Antibody swaps against a C2H2-type domain-containing protein

A helical glutamate, flanked by polar and hydrophobic neighbours, marked the site studied on this C2H2-type domain-containing protein. The binder was an antibody Fv, numbered sequentially along each chain. All structures and effects on binding described here came from computer prediction, not from measurement at the bench.

Target sequence: MKKVFCNLFGHHFSISKKVTQHIKEYKCIHCGKQVTTDVNGNLSTLTSELKDINATLEDIYQRRHRAEQQVA

Starting design: VH: EVQLQQSGAELVKAGASVKLSCPASGLYFYVELMHWVKQRPEQGLEWIGRIILANGKTKFDPKFQGKATITADTSSNTAYLQLSSLTSEDTAVYYCARLVRGLDEYWGQGTTLTVSS VL: DIQMTQSSSSFSVSLGDRVTITCKATEDIDKALAWYQQKPGSAPRLLISGASNLDTGVPSRFSGSGSGKDYTLSITSLQTEDVATYYCQQYLKDLKTFGGGTKLEIK

In silico complex, binder last:
């Protein structure tokens, strides 16, 4: 039912994870479809592979942010 | 057109192990993955597994767990597929495919493995 | 585990034909589907990702469509270089799976 609704009316995505400043993960509030920011700024399906890539990027990003806070 | 240069053909006795290699790009700030695919003679494609080169994390098709090991050496920019306890069912061409964030995909030419009894 | 079925293992075709190859998943893969072309002695070549997105350098006579569990690859005006085996692959989850392949043969 909720997938049929989204097929008729489109998805309503909200941020589910901020991977970096520019890369985010989103989830549709109606059907739960998950998407992520691609390199061109568009949204594409959040596959398991992209989820693993995003987790790696998030870890790198957070380590850099910790280092910057300690210097400051 | 870029094609990855995989290691050369192997002839190996049943019961032995073999280690096949495939080059990686070494681009540290992009997450790079290496996939391995099996194709038996006159048969279709089977996904074996993949490795994230930055952290060494692997995923496998369950039917290859215990058979296949995937590793990478970042100092040599090389990914490896090791196959153990070889049988005639392991006679196949083994392809590697390099992906950068799931958008750019480059395939190797394949390595032919022949398992003799 | 998501299984992929290509209902036809081969088609006999003529040059200039419109060819449609189908692929069915056992569960909804949300357009996380790729199509590959493979010629004898060569590695697979990516044609389409995301069910409908042509890869760079792929001729426009190739097209993909579908959603949910049902997907198609179409070739309009078949050329000699299009004679190959075609595989679908789902990549939604960690376990990636290929269809059994559909071989095009000249009549």
């Amino acid at each position: 039912m909720k997938k049929v609704f989204c097929n008729l009316f489109g998805h309503h995505f909200s941020i589910s994870k901020k991977v970096t400043q520019h890369i985010k993960e989103y989830k549709c509030i109606h059907c739960g479809k998950q998407v992520t920011t691609d390199v061109n700024g568009n949204l594409s399906t959040l596959t398991s592979e992209l989820k693993d890539i995003n987790a790696t990027l998030e870890d790198i990003y957070q380590r850099r942010h910790r280092a910057e806070q300690q210097v400051a | 057109e870029v094609q990855l240069q995989q290691s050369g053909a192997e002839l190996v006795k049943a019961g032995a192990s073999v280690k096949l290699s495939c080059p990686a790009s070494g681009l540290y700030f992009y997450v790079e993955l290496m996939h391995w695919v099996k194709q038996r003679p006159e048969q279709g494609l089977e996904w074996i597994g993949r490795i994230i080169l930055a952290n060494g994390k692997t995923k496998f098709d369950p039917k290859f767990q215990g058979k296949a090991t995937i590793t990478a050496d970042t100092s040599s920019n090389t990914a490896y597929l090791q196959l153990s306890s070889l049988t005639s069912e392991d006679t196949a061409v083994y392809y590697c495919a390099r992906l950068v964030r799931g958008l750019d995909e480059y395939w190797g030419q394949g390595t032919t493995l022949t398992v003799s009894s | 585990d998501i299984q992929m079925t290509q209902s036809s293992s081969s088609f006999s075709v003529s040059l200039g034909d419109r060819v449609t190859i189908t692929c069915k998943a056992t569960e909804d893969i949300d357009k996380a589907l790729a199509w590959y072309q493979q010629k004898p002695g060569s590695a697979p070549r990516l044609l389409i990702s995301g069910a409908s997105n042509l890869d760079t350098g792929v001729p426009s006579r190739f097209s993909g469509s579908g959603s949910g569990k049902d997907y198609t690859l179409s070739i309009t005006s078949l050329q000699t270089e299009d004679v190959a085996t075609y595989y679908c692959q789902q990549y939604l989850k960690d376990l990636k799976t290929f269809g059994g392949g559909t071989k095009l043969e000249i009549k």

The glutamate, target Glu49, initially met heavy-chain Leu33, His35 and Leu99 and light-chain Lys96. The heavy chain covered the same helix through target Leu57, while the light chain reached the preceding stretch, including target Lys33, Thr45 and Thr47. The starting design served as the first lead.

1. The first mutant combined heavy-chain Val31Asp/Leu33Phe with light-chain Tyr91Phe. Val31 had rested on target Ile53, Thr56 and Leu57, Leu33 on target Glu49 and Ile53, and Tyr91 on target Thr47. Predicted engagement of the target waned, and the lead was kept. No reliable binding arrangement emerged. A carboxylate facing a hydrophobic patch was a plausible liability, although the larger ring at 33 or the missing hydroxyl at 91 could also have mattered.

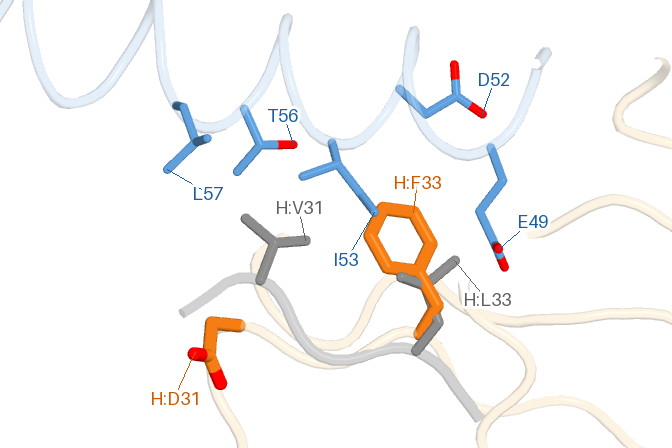
Heavy-chain Val31Asp/Leu33Phe near target Glu49, Ile53, Thr56 and Leu57, with old side chains gray, new ones orange and target residues blue. Dashes in these pictures mark polar contacts in a single prediction; the text goes by what most predictions agree on, which may be fewer bonds.

2. Heavy-chain Asn55Asp/Gly102Ala was paired with light-chain Leu92Glu. Asn55 had hydrogen-bonded to target Thr56, Gly102 had grazed target Ile53, and the Leu92 backbone had hydrogen-bonded to target Ser48. Here the swaps lowered predicted binding and were dropped. The model could not place the antibody with confidence. Added negative charge may have been unwelcome near a helix carrying target Glu49 and Asp52, but no swap could be singled out.

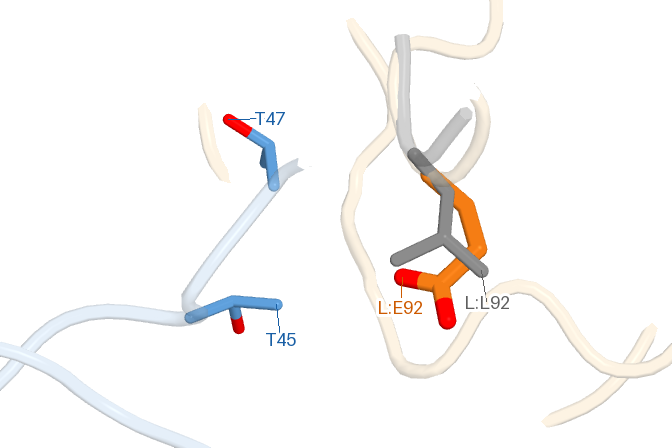
Light-chain Leu92Glu with target Thr45 and Thr47.

3. Heavy-chain Asn55Leu replaced the CDR-H2 amide that hydrogen-bonded to target Thr56 with a hydrocarbon of similar size. With this swap, modelled affinity fell, so Asn55 stayed. The complex had no dependable geometry. Leucine cannot hydrogen-bond through its side chain, and the aspartate in mutant 2 could accept but not donate, so both results were compatible with a preference for the neutral amide.

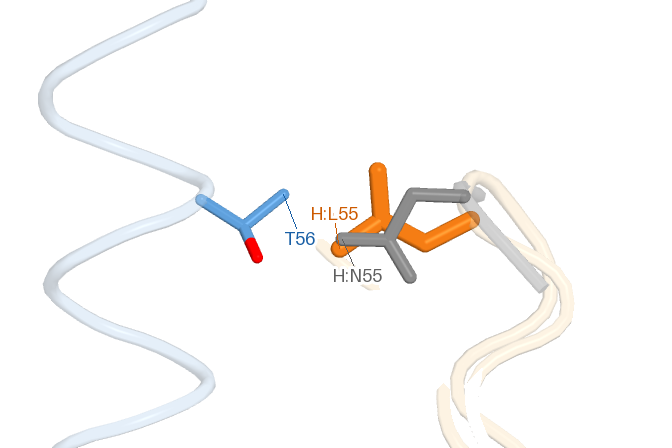
Heavy-chain Asn55Leu with target Thr56.

4. Heavy-chain Glu105Met removed a charge from a CDR-H3 position that had no lasting target contact. The computed annotation was roughly affinity-neutral, and the lead was unchanged. Methionine also stayed clear of the target, which probably explained the indifference. Elsewhere, light-chain Asp94 gained a hydrogen bond to target Ser48 without evident benefit.

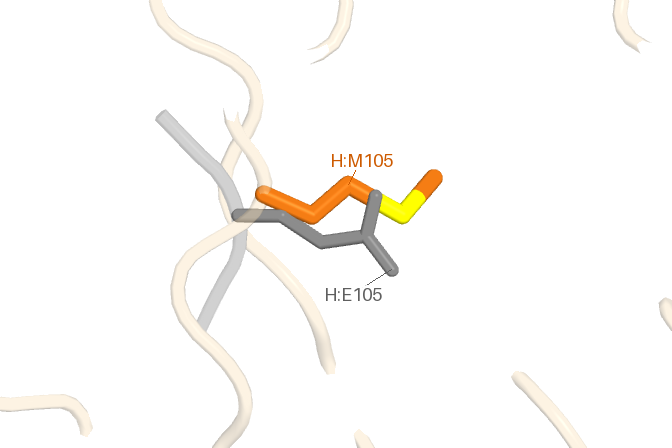
Heavy-chain Glu105Met, with no target residue close enough to be drawn.

5. This mutant joined heavy-chain Ile52Ser to light-chain Asp30Tyr/Lys93Arg. Ile52 had leaned on target Asp52, and Lys93 had brushed target Ser48. Asp30 had formed a salt bridge with target Lys33 and a backbone hydrogen bond to target Thr45. Engagement was predicted to weaken, and the swaps were set aside. No convincing complex was obtained. Loss of the salt bridge or of the isoleucine's packing surface seemed likelier causes than the conservative change at 93.

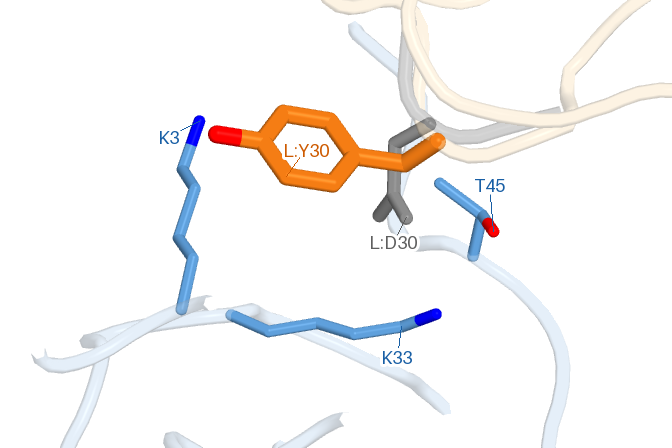
Light-chain Asp30Tyr with target Lys3, Lys33 and Thr45.

6. Light-chain Lys31Asn/Asp94Ser/Lys96Val neutralized charges in CDR-L1 and CDR-L3. Lys31 had no steady partner, while Lys96 had formed a salt bridge with target Glu49. Asp94 had hydrogen-bonded through its backbone to target Ser48 and sat near the like charge of target Asp52. Here modelled binding dropped, and the lead stood. The antibody's placement became uncertain. Any relief of repulsion at 94 may have been outweighed by taking the counter-charge away from Glu49.

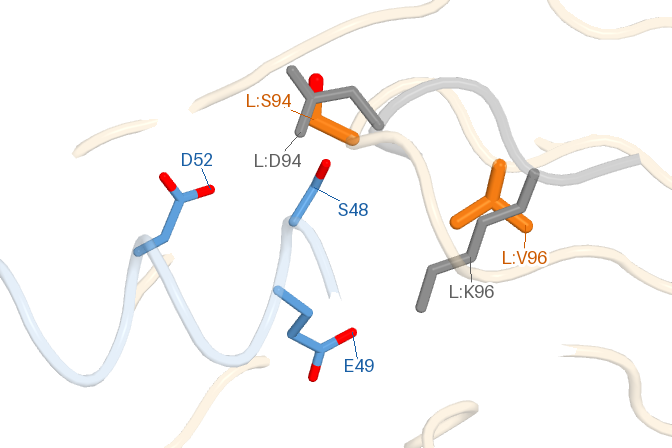
Light-chain Asp94Ser/Lys96Val with target Ser48, Glu49 and Asp52.

7. Light-chain Asp55Gln/Lys93His altered a CDR-L2 aspartate with no stable target contact and a CDR-L3 lysine that only skimmed target Ser48. With this pair, predicted affinity rose, and the mutant became the current lead. Gln55 remained out of contact, and His93 touched Ser48 just as lightly. The contacts did not explain the gain, and neither swap was tested alone.

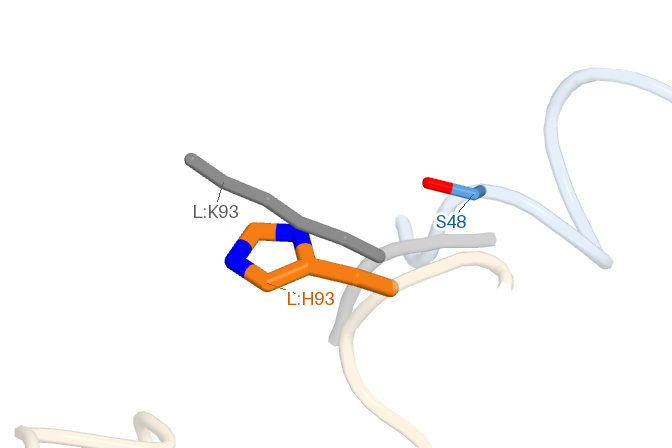
Light-chain Lys93His with target Ser48.

8. Light-chain Asp30Tyr was tried by itself on the current lead. The aspartate had paired with target Lys33, lain against target Thr45 and hydrogen-bonded to it through the backbone. The predicted annotation was strongly affinity-reducing, so Asp30 was retained. The model found no trustworthy docking. A bulky neutral ring probably could not replace a compact counter-charge to Lys33, and this swap alone might have accounted for mutant 5.

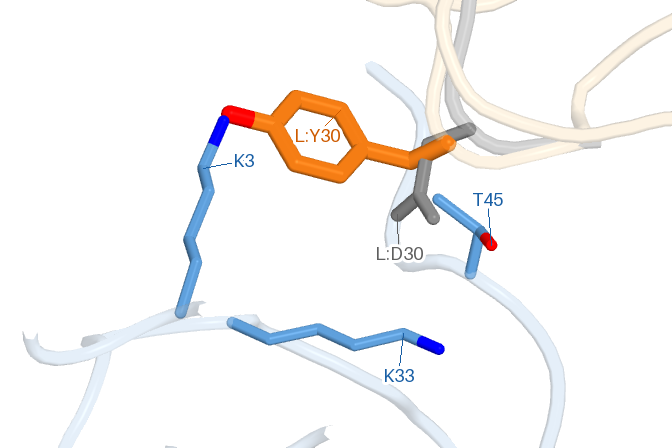
Light-chain Asp30Tyr with target Lys3, Lys33 and Thr45.

9. Heavy-chain Lys59His was combined with light-chain Leu92Asn. Lys59 had made glancing contact with target Asp52, and Leu92 had shared a backbone-to-backbone hydrogen bond with target Ser48. Computed engagement waned sharply, and neither swap was kept. The binding mode was unresolved. As in mutant 2, a polar side chain at 92 might have disturbed the loop presenting that backbone, although losing positive charge near Asp52 was another possible cause.

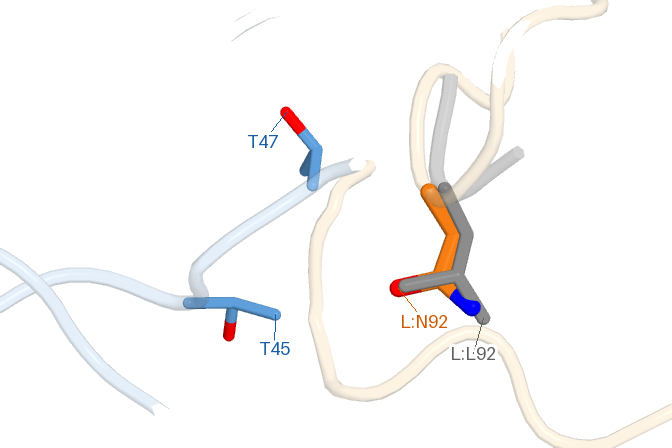
Light-chain Leu92Asn with target Thr45 and Thr47.

10. Heavy-chain Leu33Val accompanied light-chain Ala32Lys. Leu33 had packed against target Glu49 and Ile53, whereas Ala32 had just reached target Thr47. Here predicted binding fell steeply, leaving the current lead in place. No well-defined complex resulted. A long, charged lysine might have crowded the space beside Thr47, but this pair alone could not separate that effect from the shortening at 33.

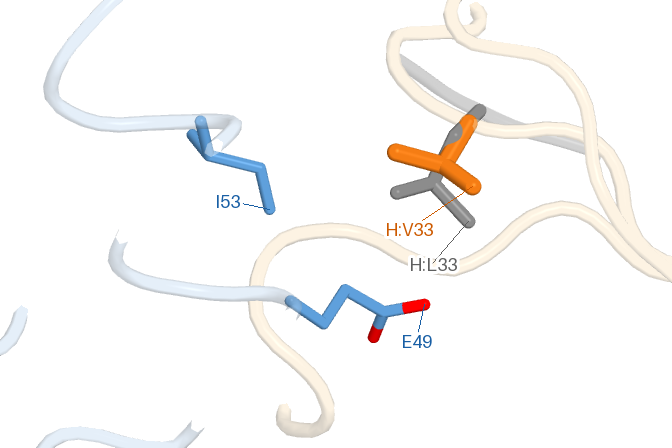
Heavy-chain Leu33Val with target Glu49 and Ile53.

11. Heavy-chain Tyr30Arg exchanged a CDR-H1 aromatic residue, which had no persistent target contact, for a flexible cation. With this swap, expected affinity rose, and Arg30 joined light-chain Gln55 and His93 in the current lead. The arginine found no steady partner either. The swap was responsible for the computed gain, but any mechanism, such as altered loop behaviour once the ring was gone, remained conjecture.

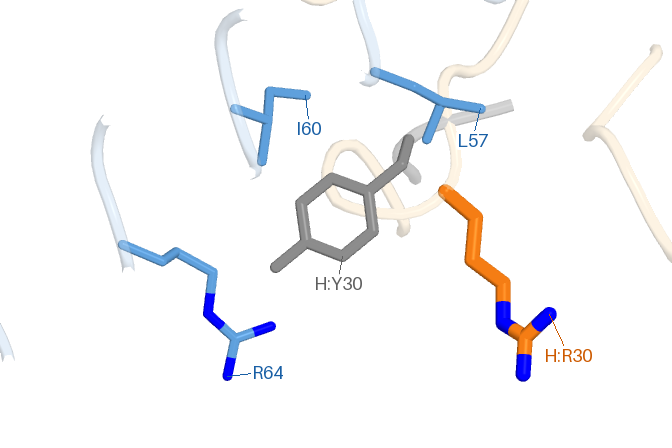
Heavy-chain Tyr30Arg with target Leu57, Ile60 and Arg64.

12. Heavy-chain Phe29Ser was made together with light-chain Lys96Val. Phe29 had lightly touched target Leu57 and Ile60, and Lys96 had held its salt bridge to target Glu49. The annotation, as modelled, was markedly affinity-reducing, and the mutant was discarded. Its position on the target could not be established. Suspicion fell on Lys96Val, which removed the more substantial interaction and had also featured in mutant 6.

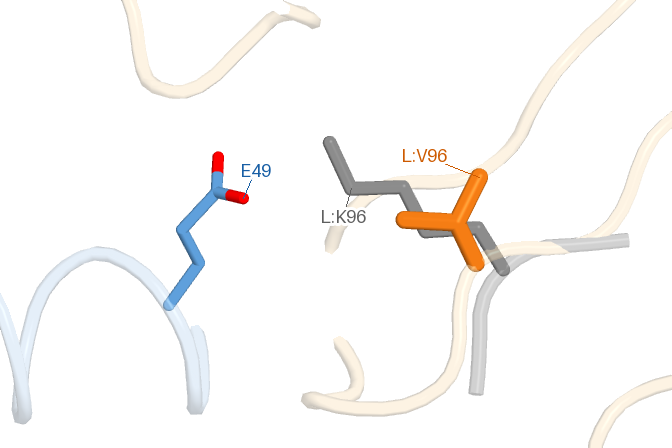
Light-chain Lys96Val with target Glu49.

13. Light-chain Lys96Val was next made alone, putting a short, branched hydrocarbon in place of the salt-bridge partner of target Glu49. Predicted engagement declined drastically, and Lys96 stayed. Again no credible arrangement was found. Burying a glutamate without a counter-charge is generally costly, which offered a likely reason for this result and for those of mutants 6 and 12.

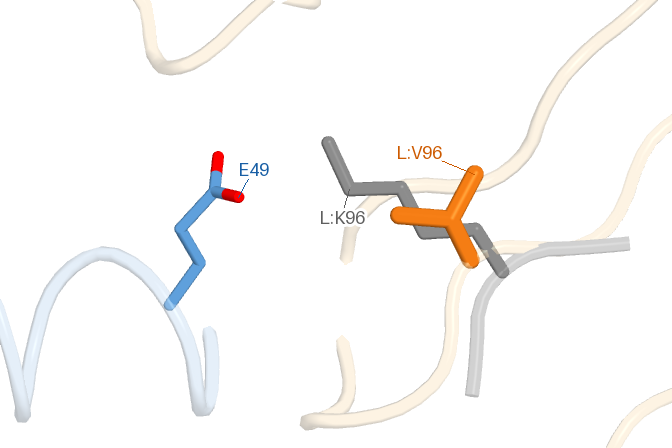
Light-chain Lys96Val, as a single swap, with target Glu49.

14. Heavy-chain Arg30Leu/His35Phe/Arg101Ala made these positions nonpolar. Arg30 had no regular partner, and His35 had hydrogen-bonded to target Glu49. Arg101 had packed against target Ile23 and Ile53 and hydrogen-bonded to target Asn54 and the backbone of target Thr37. Here computed binding held about steady, and the current lead remained. Leu30 and Phe35 made no sustained contact, and Ala101 only grazed Ile53. The contacts did not explain this tolerance. The lost interactions may have contributed little overall, or the swaps may have offset one another.

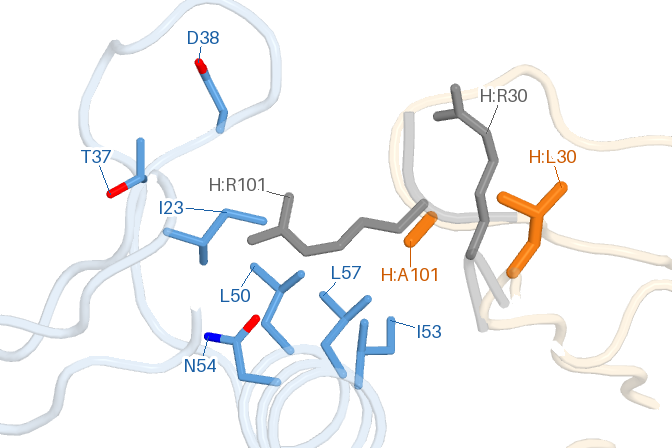
Heavy-chain Arg101Ala/Arg30Leu with target Ile23, Thr37, Ile53, Asn54 and Leu57.

15. Heavy-chain Phe29Gly/Leu33Val/Gly102Asp trimmed CDR-H1 and added a side chain to CDR-H3. Phe29 had skimmed target Leu57 and Ile60, Leu33 had rested on target Glu49 and Ile53, and Gly102 had brushed target Val39. With these swaps, predicted affinity rose, and all were carried into the current lead. Gly29 still grazed Leu57, Val33 kept only the packing on Ile53, and Asp102 now packed against Val39. That new contact or the extra room near Glu49 might have helped, but neither was isolated. Tolerance of Val33 here made light-chain Ala32Lys the likelier culprit in mutant 10.

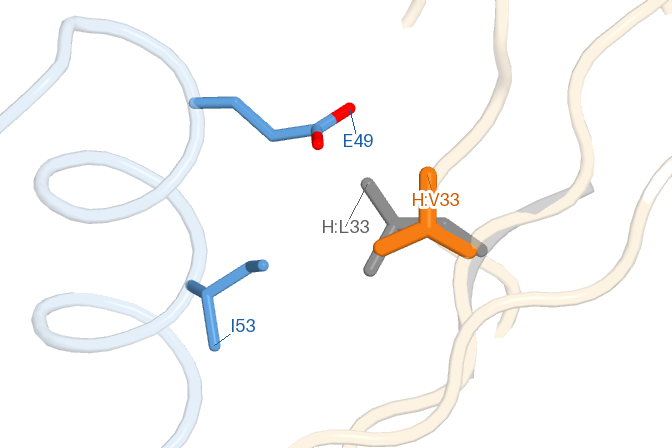
Heavy-chain Leu33Val with target Glu49 and Ile53.

16. Heavy-chain Lys57Leu placed a hydrophobic side chain at a CDR-H2 position that had no consistent target contact. The predicted annotation was essentially affinity-neutral, and the swap was not adopted. The leucine packed against target Asp52, and heavy-chain Arg50 gained a salt bridge with target Glu49. Hydrocarbon makes a poor partner for a carboxylate, which may have limited the value of these additions.

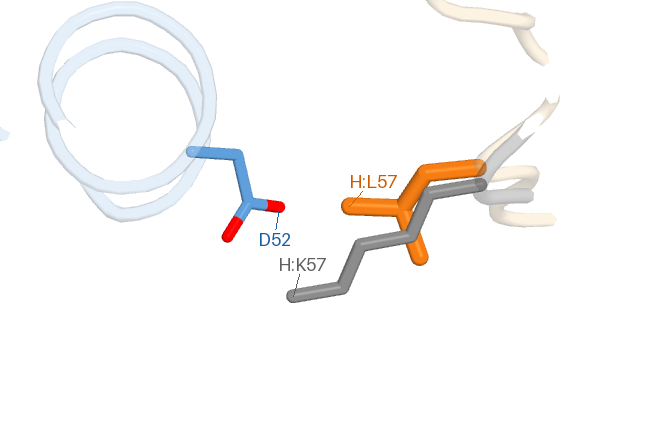
Heavy-chain Lys57Leu with target Asp52.

The best design overall was mutant 15, carrying heavy-chain Phe29Gly/Tyr30Arg/Leu33Val/Gly102Asp and light-chain Asp55Gln/Lys93His. It was predicted to bind far better than the starting design, although its modelled interface was only moderately certain.

Final design: VH: EVQLQQSGAELVKAGASVKLSCPASGLYGRVEVMHWVKQRPEQGLEWIGRIILANGKTKFDPKFQGKATITADTSSNTAYLQLSSLTSEDTAVYYCARLVRDLDEYWGQGTTLTVSS VL: DIQMTQSSSSFSVSLGDRVTITCKATEDIDKALAWYQQKPGSAPRLLISGASNLQTGVPSRFSGSGSGKDYTLSITSLQTEDVATYYCQQYLHDLKTFGGGTKLEIK

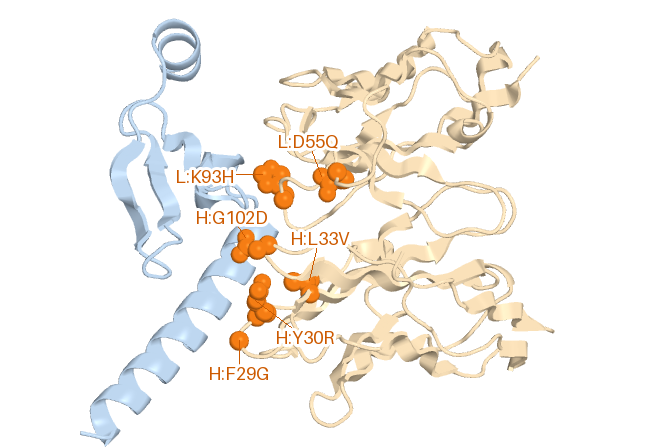
The whole final complex, with the target pale blue, the binder pale orange and side chains that differ from the start shown as orange spheres.

The predictions most clearly favored complementary charges and a specific polar contact: light-chain Lys96 against target Glu49, light-chain Asp30 against target Lys33, and the amide of heavy-chain Asn55 against target Thr56. Replacing any of them alone reduced predicted binding. Heavy-chain Arg50 also paired with target Asp52, but was never varied.

Around these, the favored design used compact hydrophobic side chains, heavy-chain Val31 and Val33, on the helical face around target Ile53, with heavy-chain Ile52 against target Asp52. Light-chain Tyr91 covered target Thr47, the light-chain Leu92 backbone met target Ser48, and heavy-chain Asp102 lay on target Val39. Support for these choices came from modelled contacts and combined swaps. Heavy-chain His35 and Arg101 appeared more replaceable than their contacts suggested, and heavy-chain Arg30 was preferred to tyrosine despite making no steady contact.

Above all, the predictions favored keeping hydrophobic replacements away from the two tested salt bridges and heavy-chain Asn55. More tentatively, they argued against a charge at heavy-chain 31, a long side chain at light-chain 32 and polar residues at light-chain 92.